Our target was a NUDIX hydrolase from Alphaproteobacteria, or possibly one domain of it. The site was the exposed face of a helix, together with the loops and strand beside it, and the binder was a nanobody.

Here is the target sequence: MVQSQIKPVAAVSVCVVRDGKVLLAKRANKRAFGMWSLPGGHIEYGEPVKTAALRELAEETGVTARIVRLLDCIDVIHKDRSGTVESHYVLTVFGAQWVSGTAIANSDASEVRWVRPEDIDSFAMTPGSGELIKRVVPVLTEI

And here is the starting nanobody: DVQLQASGGGSVQAGGSLRLSCVASQNISIFPVMGWYRQVPGSQRERVALIAGDLISYAGSVEGRFTISRDNAKNSIYLQMNNLKPEDSAVYYCRAIRGRNYWGQGTQVTVSS

Predicted complex (target, then binder):
Amino acid sequence: MVQSQIKPVAAVSVCVVRDGKVLLAKRANKRAFGMWSLPGGHIEYGEPVKTAALRELAEETGVTARIVRLLDCIDVIHKDRSGTVESHYVLTVFGAQWVSGTAIANSDASEVRWVRPEDIDSFAMTPGSGELIKRVVPVLTEI
Amino acid sequence: DVQLQASGGGSVQAGGSLRLSCVASQNISIFPVMGWYRQVPGSQRERVALIAGDLISYAGSVEGRFTISRDNAKNSIYLQMNNLKPEDSAVYYCRAIRGRNYWGQGTQVTVSS
Repeated sequence: MVQSQIKPVAAVSVCVVRDGKVLLAKRANKRAFGMWSLPGGHIEYGEPVKTAALRELAEETGVTARIVRLLDCIDVIHKDRSGTVESHYVLTVFGAQWVSGTAIANSDASEVRWVRPEDIDSFAMTPGSGELIKRVVPVLTEI
Repeated sequence: DVQLQASGGGSVQAGGSLRLSCVASQNISIFPVMGWYRQVPGSQRERVALIAGDLISYAGSVEGRFTISRDNAKNSIYLQMNNLKPEDSAVYYCRAIRGRNYWGQGTQVTVSS
């Protein structure tokens, strides 16, 4: 599965706000199939981090947004039962304001939805993403 | 459906300039991301320049020499290529992203030393 030399994977996600709601995407492949998270994905080699965030947003949702803030940089680390690290993502999280476009699921997303922060607990979220969203949304609503 | 028509390629001597055009069949304001890629035979397409909202990014190999621009009134994006080098020779493709990826048919750029 992983190469003989394991390295952290650089990734991005974007919390897009529109009218007090955040945009969520339902994972369509690989890990976390059927669970919800922020739009996002891997940073490609040589790709600036903000470009990656907006590219993934466009690929998964078709939405245009303006990045307004760096919200967080977090470790997403999964360990097996023995405590051995199975995967490590370094995830840069941006906050963005919706500019245009109707959200349409594509690429790594099977569904997309605008969700009120208070309703997030009713969604099957990828581990940690519900807590992340609740933590960062108050910062974005001041923008 | 969306169609992209790339043009403006051609042959030029090293140090010369070309301007590529990509005309869309629909209003380009609907695309969150548009840009230019290039490919030589036997290689993967590589990113040359992208416009993502207000952000513009370039591959390191072309930065300072190429300029991407967008003209919504003409449903077009452009790539101004200055100080061309033989290693810039490739088929250039325009790309638009809105959920799906849309690709133009490509236009050949050949730079002779």

None of these binders was made or assayed, so every structure and outcome was computed. Residues are numbered sequentially along each chain, not by an antibody scheme.

In the starting model, the nanobody's CDR3 lay against the helix: its R95 formed a salt bridge with target E59, its I97 rested on target A58 and E59, and its G99 shared a backbone hydrogen bond with target A58. In CDR1, P32 covered the end of the helix, while A52 and L55 of CDR2 met target L54. Every mutation was made in the nanobody, on the best design so far, which we will call the parent sequence.

## Trial 1: R95N and G99E

The pair R95N and G99E was disfavored by the calculation. The variant had no reliable pose, so we can reason only from the parent's contacts. Asparagine could not keep the salt bridge to target E59, and glutamate would add negative charge near that same acid. Either might have been responsible.

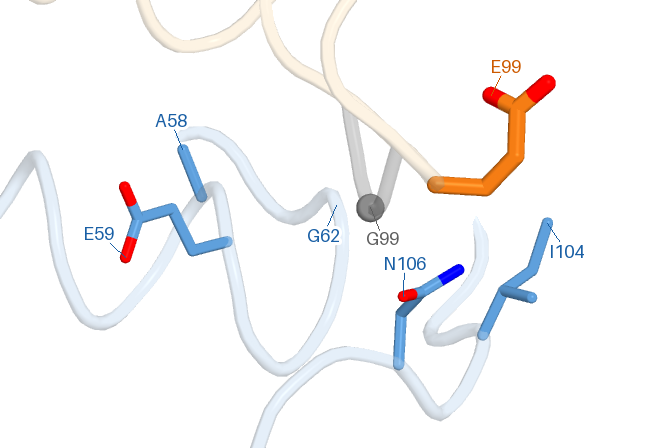
G99E is overlaid on the parent's pose, with the old side chain gray, the new one orange, and target A58, E59, G62, I104 and N106 blue. Dashes in these pictures mark polar contacts in a single prediction; the text follows the consensus of the predictions, so the two can differ.

## Trial 2: I97G

With I97G, predicted affinity was lower. Isoleucine had covered target A58 and E59, and the variant could not be placed with confidence. Glycine probably cost both that packing surface and some of the stiffness of CDR3.

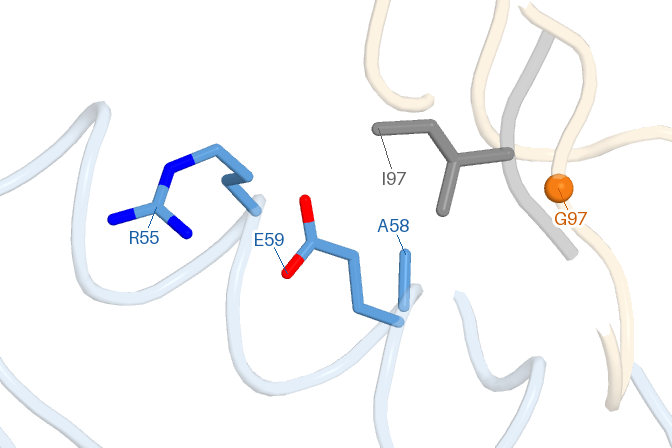
I97G is shown with target R55, A58 and E59.

## Trial 3: A52P and R95Y

Combining A52P with R95Y was inferior by the score, and the binding geometry was uncertain. Proline may have strained CDR2 where alanine had touched target L54, while tyrosine removed the charge that paired with target E59. We could not separate the two effects.

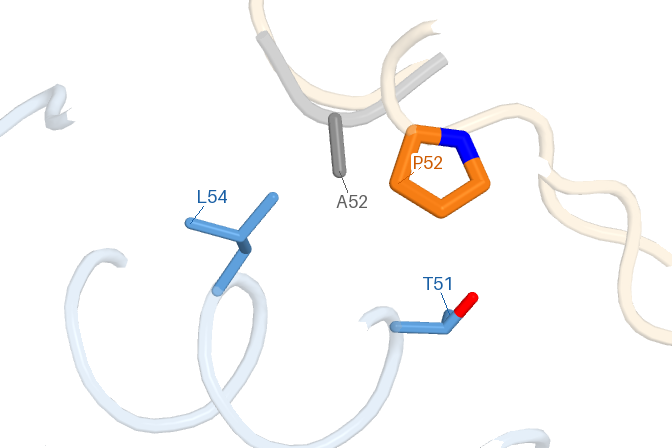
A52P is shown beside target T51 and L54.

## Trial 4: R95K and R98T

Next came R95K with R98T, and predicted affinity was lower. No dependable pose emerged. Lysine kept the positive charge but may not have reached target E59 as arginine did, and threonine shortened a residue that had lain against target G62.

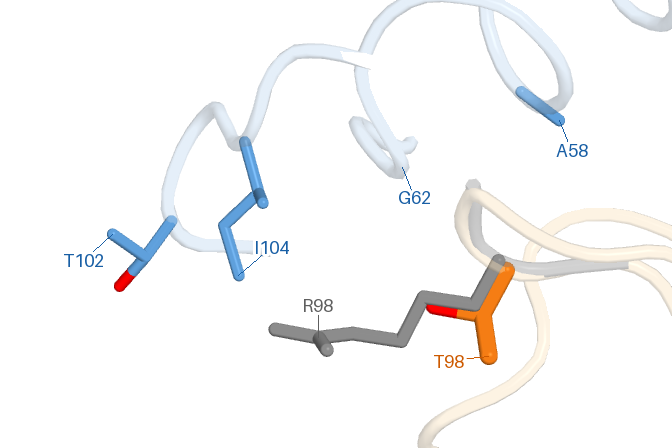
R98T appears with target A58, G62, T102 and I104.

## Trial 5: R98W

On its own, R98W was disfavored by the calculation, which left the nanobody's position unresolved. A flexible, charged arginine may have suited the edge of the site, by target G62, better than a broad, rigid ring.

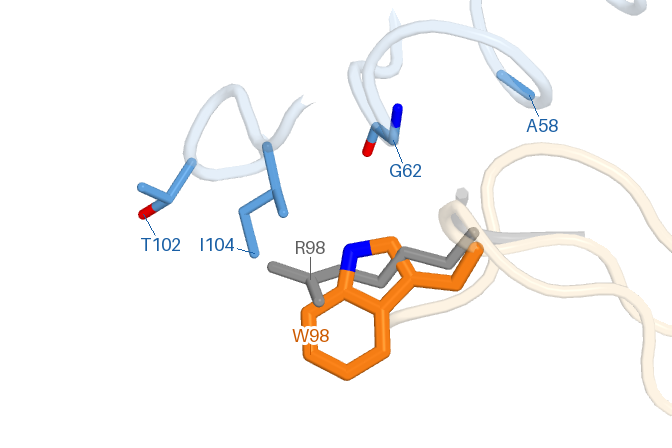
R98W appears with target A58, G62, T102 and I104.

## Trial 6: F31N

In CDR1, F31N was inferior by the score. Phenylalanine had only grazed target T64, and the variant gave no trustworthy pose, so the contacts did not explain this result.

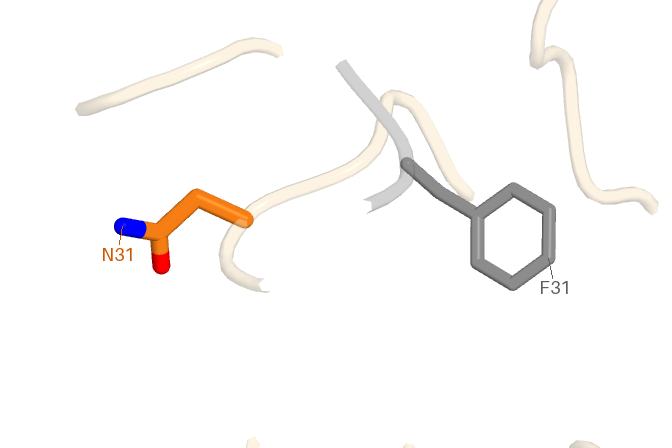
F31N is overlaid on the parent's pose, with no target residue near enough to draw.

## Trial 7: A52Y

For A52Y, predicted affinity was lower. Alanine had set a small methyl group against target L54. A tyrosine ring may have been too bulky or rigid there, although the new complex was too uncertain to show a clash.

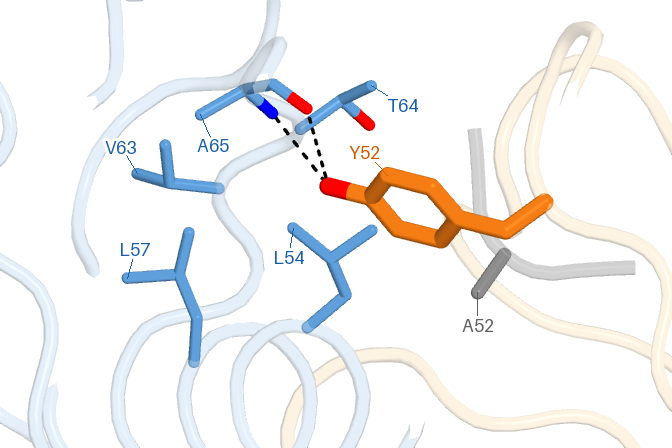
A52Y is drawn with target L54, L57, V63, T64 and A65.

## Trial 8: F31L and P32A

The neighboring mutations F31L and P32A were disfavored by the calculation, again without a settled pose. Proline had fitted against target A58, G62, V63 and T64, so losing its ring was a plausible cause. But we had already seen that binder position 31 could matter despite its faint contact.

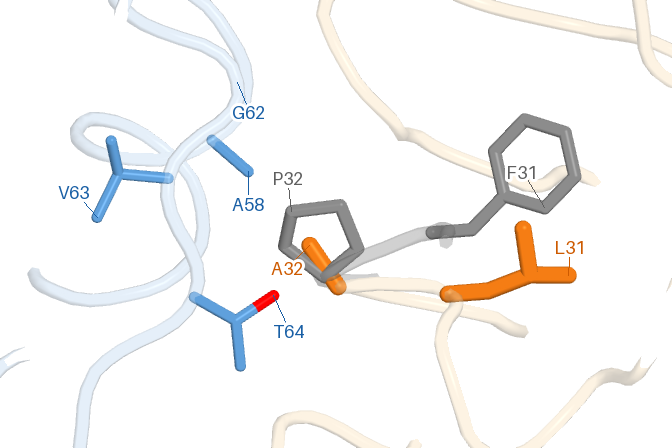
P32A and F31L are drawn with target A58, G62, V63 and T64.

## Trial 9: R95Y

Tried alone, R95Y was inferior by the score and yielded no convincing complex. This isolated the arginine, and suggested that a neutral aromatic side chain could not make up for its salt bridge to target E59.

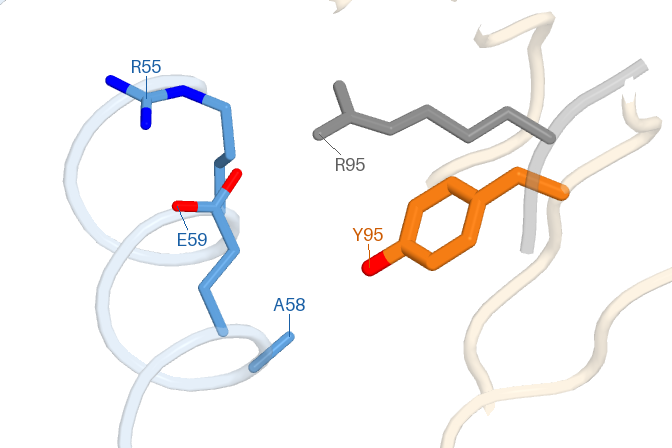
R95Y is shown near target R55, A58 and E59.

## Trial 10: P32G and R98S

With P32G and R98S together, predicted affinity was lower, and the starting design remained the parent sequence. Both original residues had touched target G62, and the new contacts could not be established. Smaller side chains presumably offered less packing, and glycine may also have loosened CDR1.

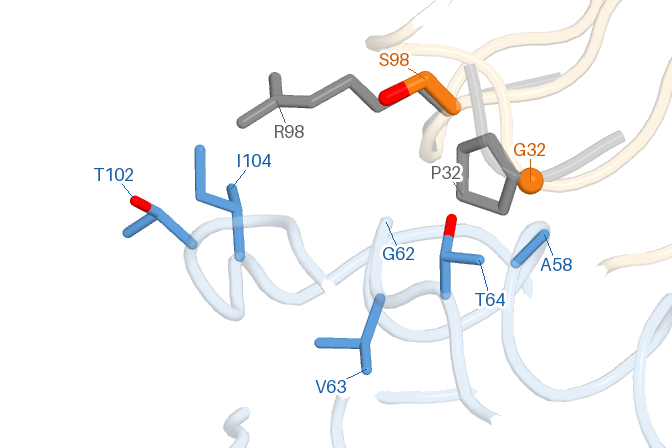
P32G and R98S are shown with target A58, G62, V63, T64, T102 and I104.

## Trial 11: G99H

The single mutation G99H was favored by the calculation. Histidine kept the backbone hydrogen bond to target A58 and added packing against target T61, I104 and N106, apparently filling space that glycine had left empty.

Elsewhere, binder N101 gained a hydrogen bond to target E59, binder I97 reached target R55, and framework R47 met target P48, while binder V33 lost touch with target A58. G99H entered the parent sequence.

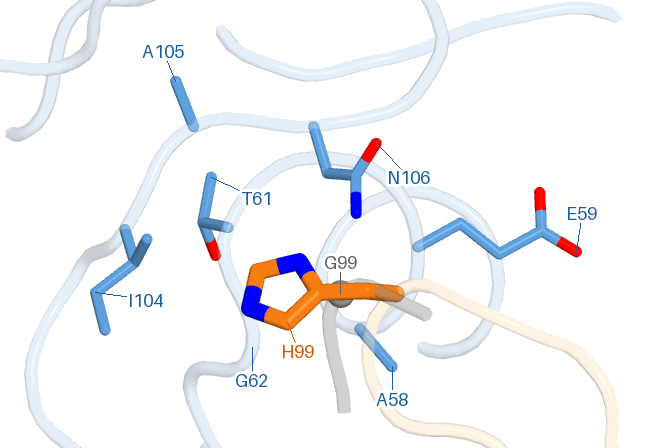
G99H is shown among target A58, E59, T61, G62, I104, A105 and N106.

## Trial 12: L50P and H99L

With L50P and H99L, predicted affinity was higher. At binder position 50, proline settled against target T51, which leucine had only brushed. Binder L99 kept histidine's contacts, added target G62, and made a hydrogen bond from its backbone to target N106. Binder R98 also gained a hydrogen bond to the backbone of target T102.

An aliphatic side chain may have suited the surface around target I104, but neither mutation was tried alone. Both were carried forward.

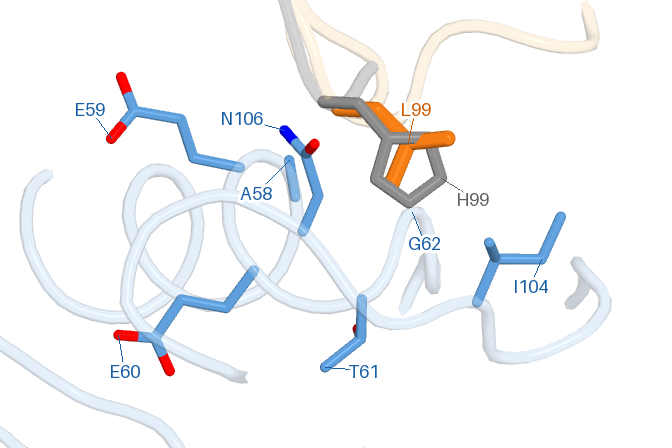
H99L is shown among target A58, E59, E60, T61, G62, I104 and N106.

## Trial 13: S57Y and N101P

The combination of S57Y and N101P was far inferior by the score. Tyrosine leaned on target P48 but gave up serine's hydrogen bond to target T51. Proline lost asparagine's hydrogen bond to target E59 and found no lasting contact in its place.

Binder R47 moved from target G46 and P48 to target E44, Y45 and E47, and binder P32 lost target G62. Even a new salt bridge to target E44 apparently could not offset these losses, and neither mutation was kept.

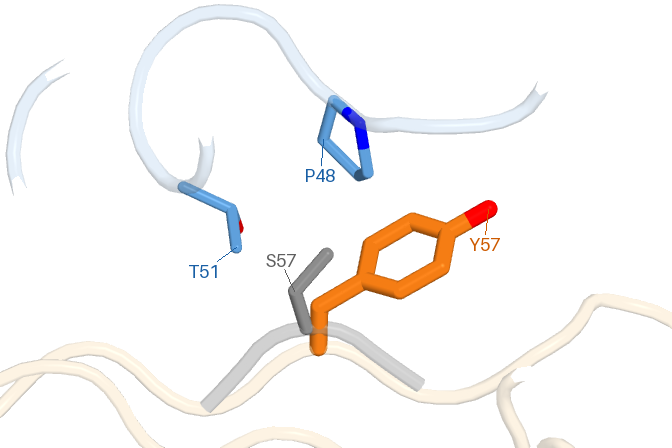
S57Y appears beside target P48 and T51.

## Trial 14: A52L and I97V

A52L with I97V was superior by the score. Where alanine had touched only target L54, leucine spanned target T51, L54 and R55. Valine let go of target R55 but still covered A58 and E59. Packing on target T51 was gained by binder S57 and lost by binder P50.

Recall the earlier trials at these positions. Leucine may have adapted to the helix where tyrosine could not, and valine kept a branched surface that glycine lacked. The credit belonged to the pair, and both joined the parent sequence.

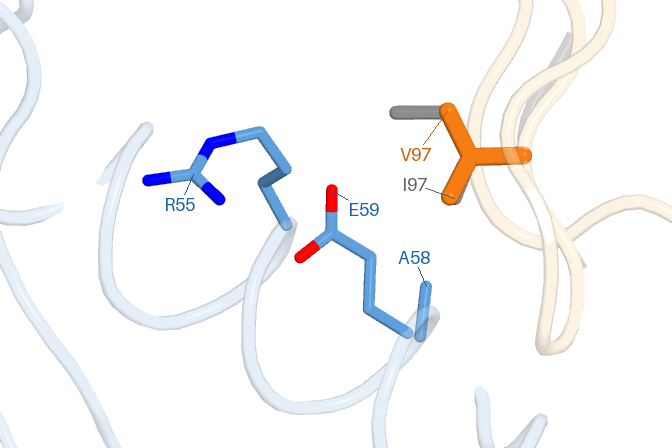
I97V appears beside target R55, A58 and E59.

## Trial 15: D54S

After D54S, predicted affinity was about the same. Aspartate had lain against target R66 and formed a salt bridge with it, whereas serine hardly reached it. Perhaps that ion pair earned little more than it cost to displace water from the charges. The parent sequence kept D54.

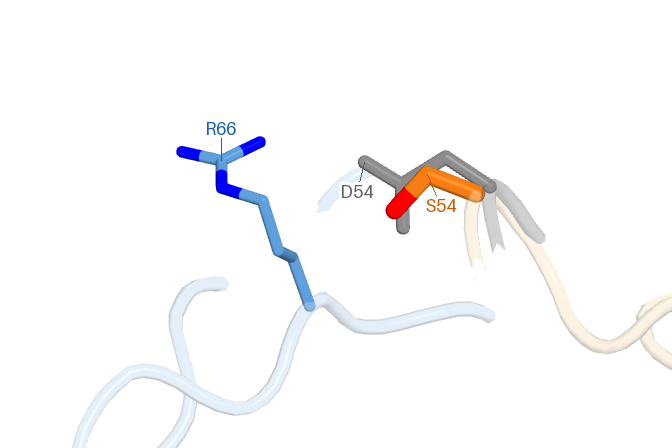
D54S is drawn with target R66.

## Trial 16: L55I

L55I was disfavored by the calculation. Leucine had contacted target K50 and L54, but isoleucine retained only L54. The two are the same size, so branching closer to the backbone probably cost the reach to target K50. Leucine stayed.

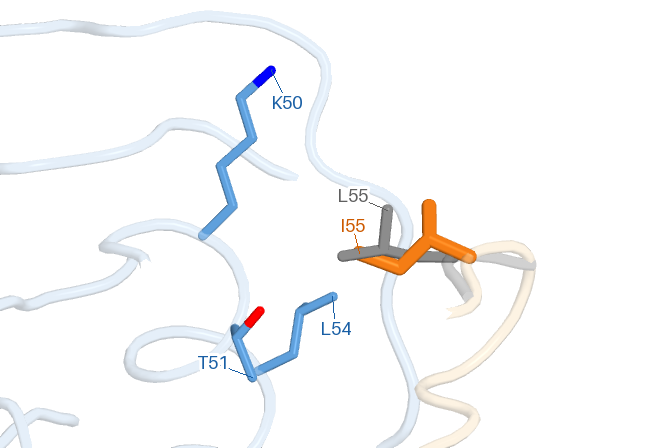
L55I is drawn with target K50, T51 and L54.

## What this target wants from a binder

The best design came from trial 14. It carried L50P, A52L, I97V and G99L, was far superior to the start by the score, and had a confidently predicted interface.

Here is its sequence: DVQLQASGGGSVQAGGSLRLSCVASQNISIFPVMGWYRQVPGSQRERVAPILGDLISYAGSVEGRFTISRDNAKNSIYLQMNNLKPEDSAVYYCRAVRLRNYWGQGTQVTVSS

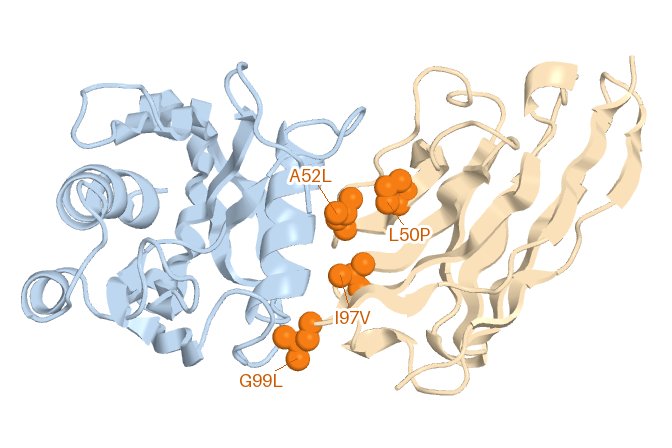
The whole final complex is shown with the target pale blue, the binder pale orange, and side chains that differ from the start as orange spheres.

So what should we take away? The predictions favored aliphatic side chains fitted along the target helix: binder L52 and L55 around target L54, binder P32 and V97 at target A58, and binder L99 reaching target T61, I104 and N106 while keeping its backbone bond to A58. The only gain isolated to one mutation came from putting histidine at position 99. The later gains came in pairs, including the one that brought in P50.

Around that packing, the favored designs held polar contacts, with binder R95 and N101 on target E59, binder S57 on target T51, and binder R47 on the backbone of target G46. They also kept binder F31 and R98, while the salt bridge from binder D54 appeared dispensable.

In the binder, the predictions argued against the aromatic residues tried at 52, 95 and 98, glycine at 97, asparagine at 31 and isoleucine at 55. On the evidence of paired mutations only, they also argued against shrinking P32, placing an acid at 99, or giving up the hydrogen bonds of S57 and N101 together.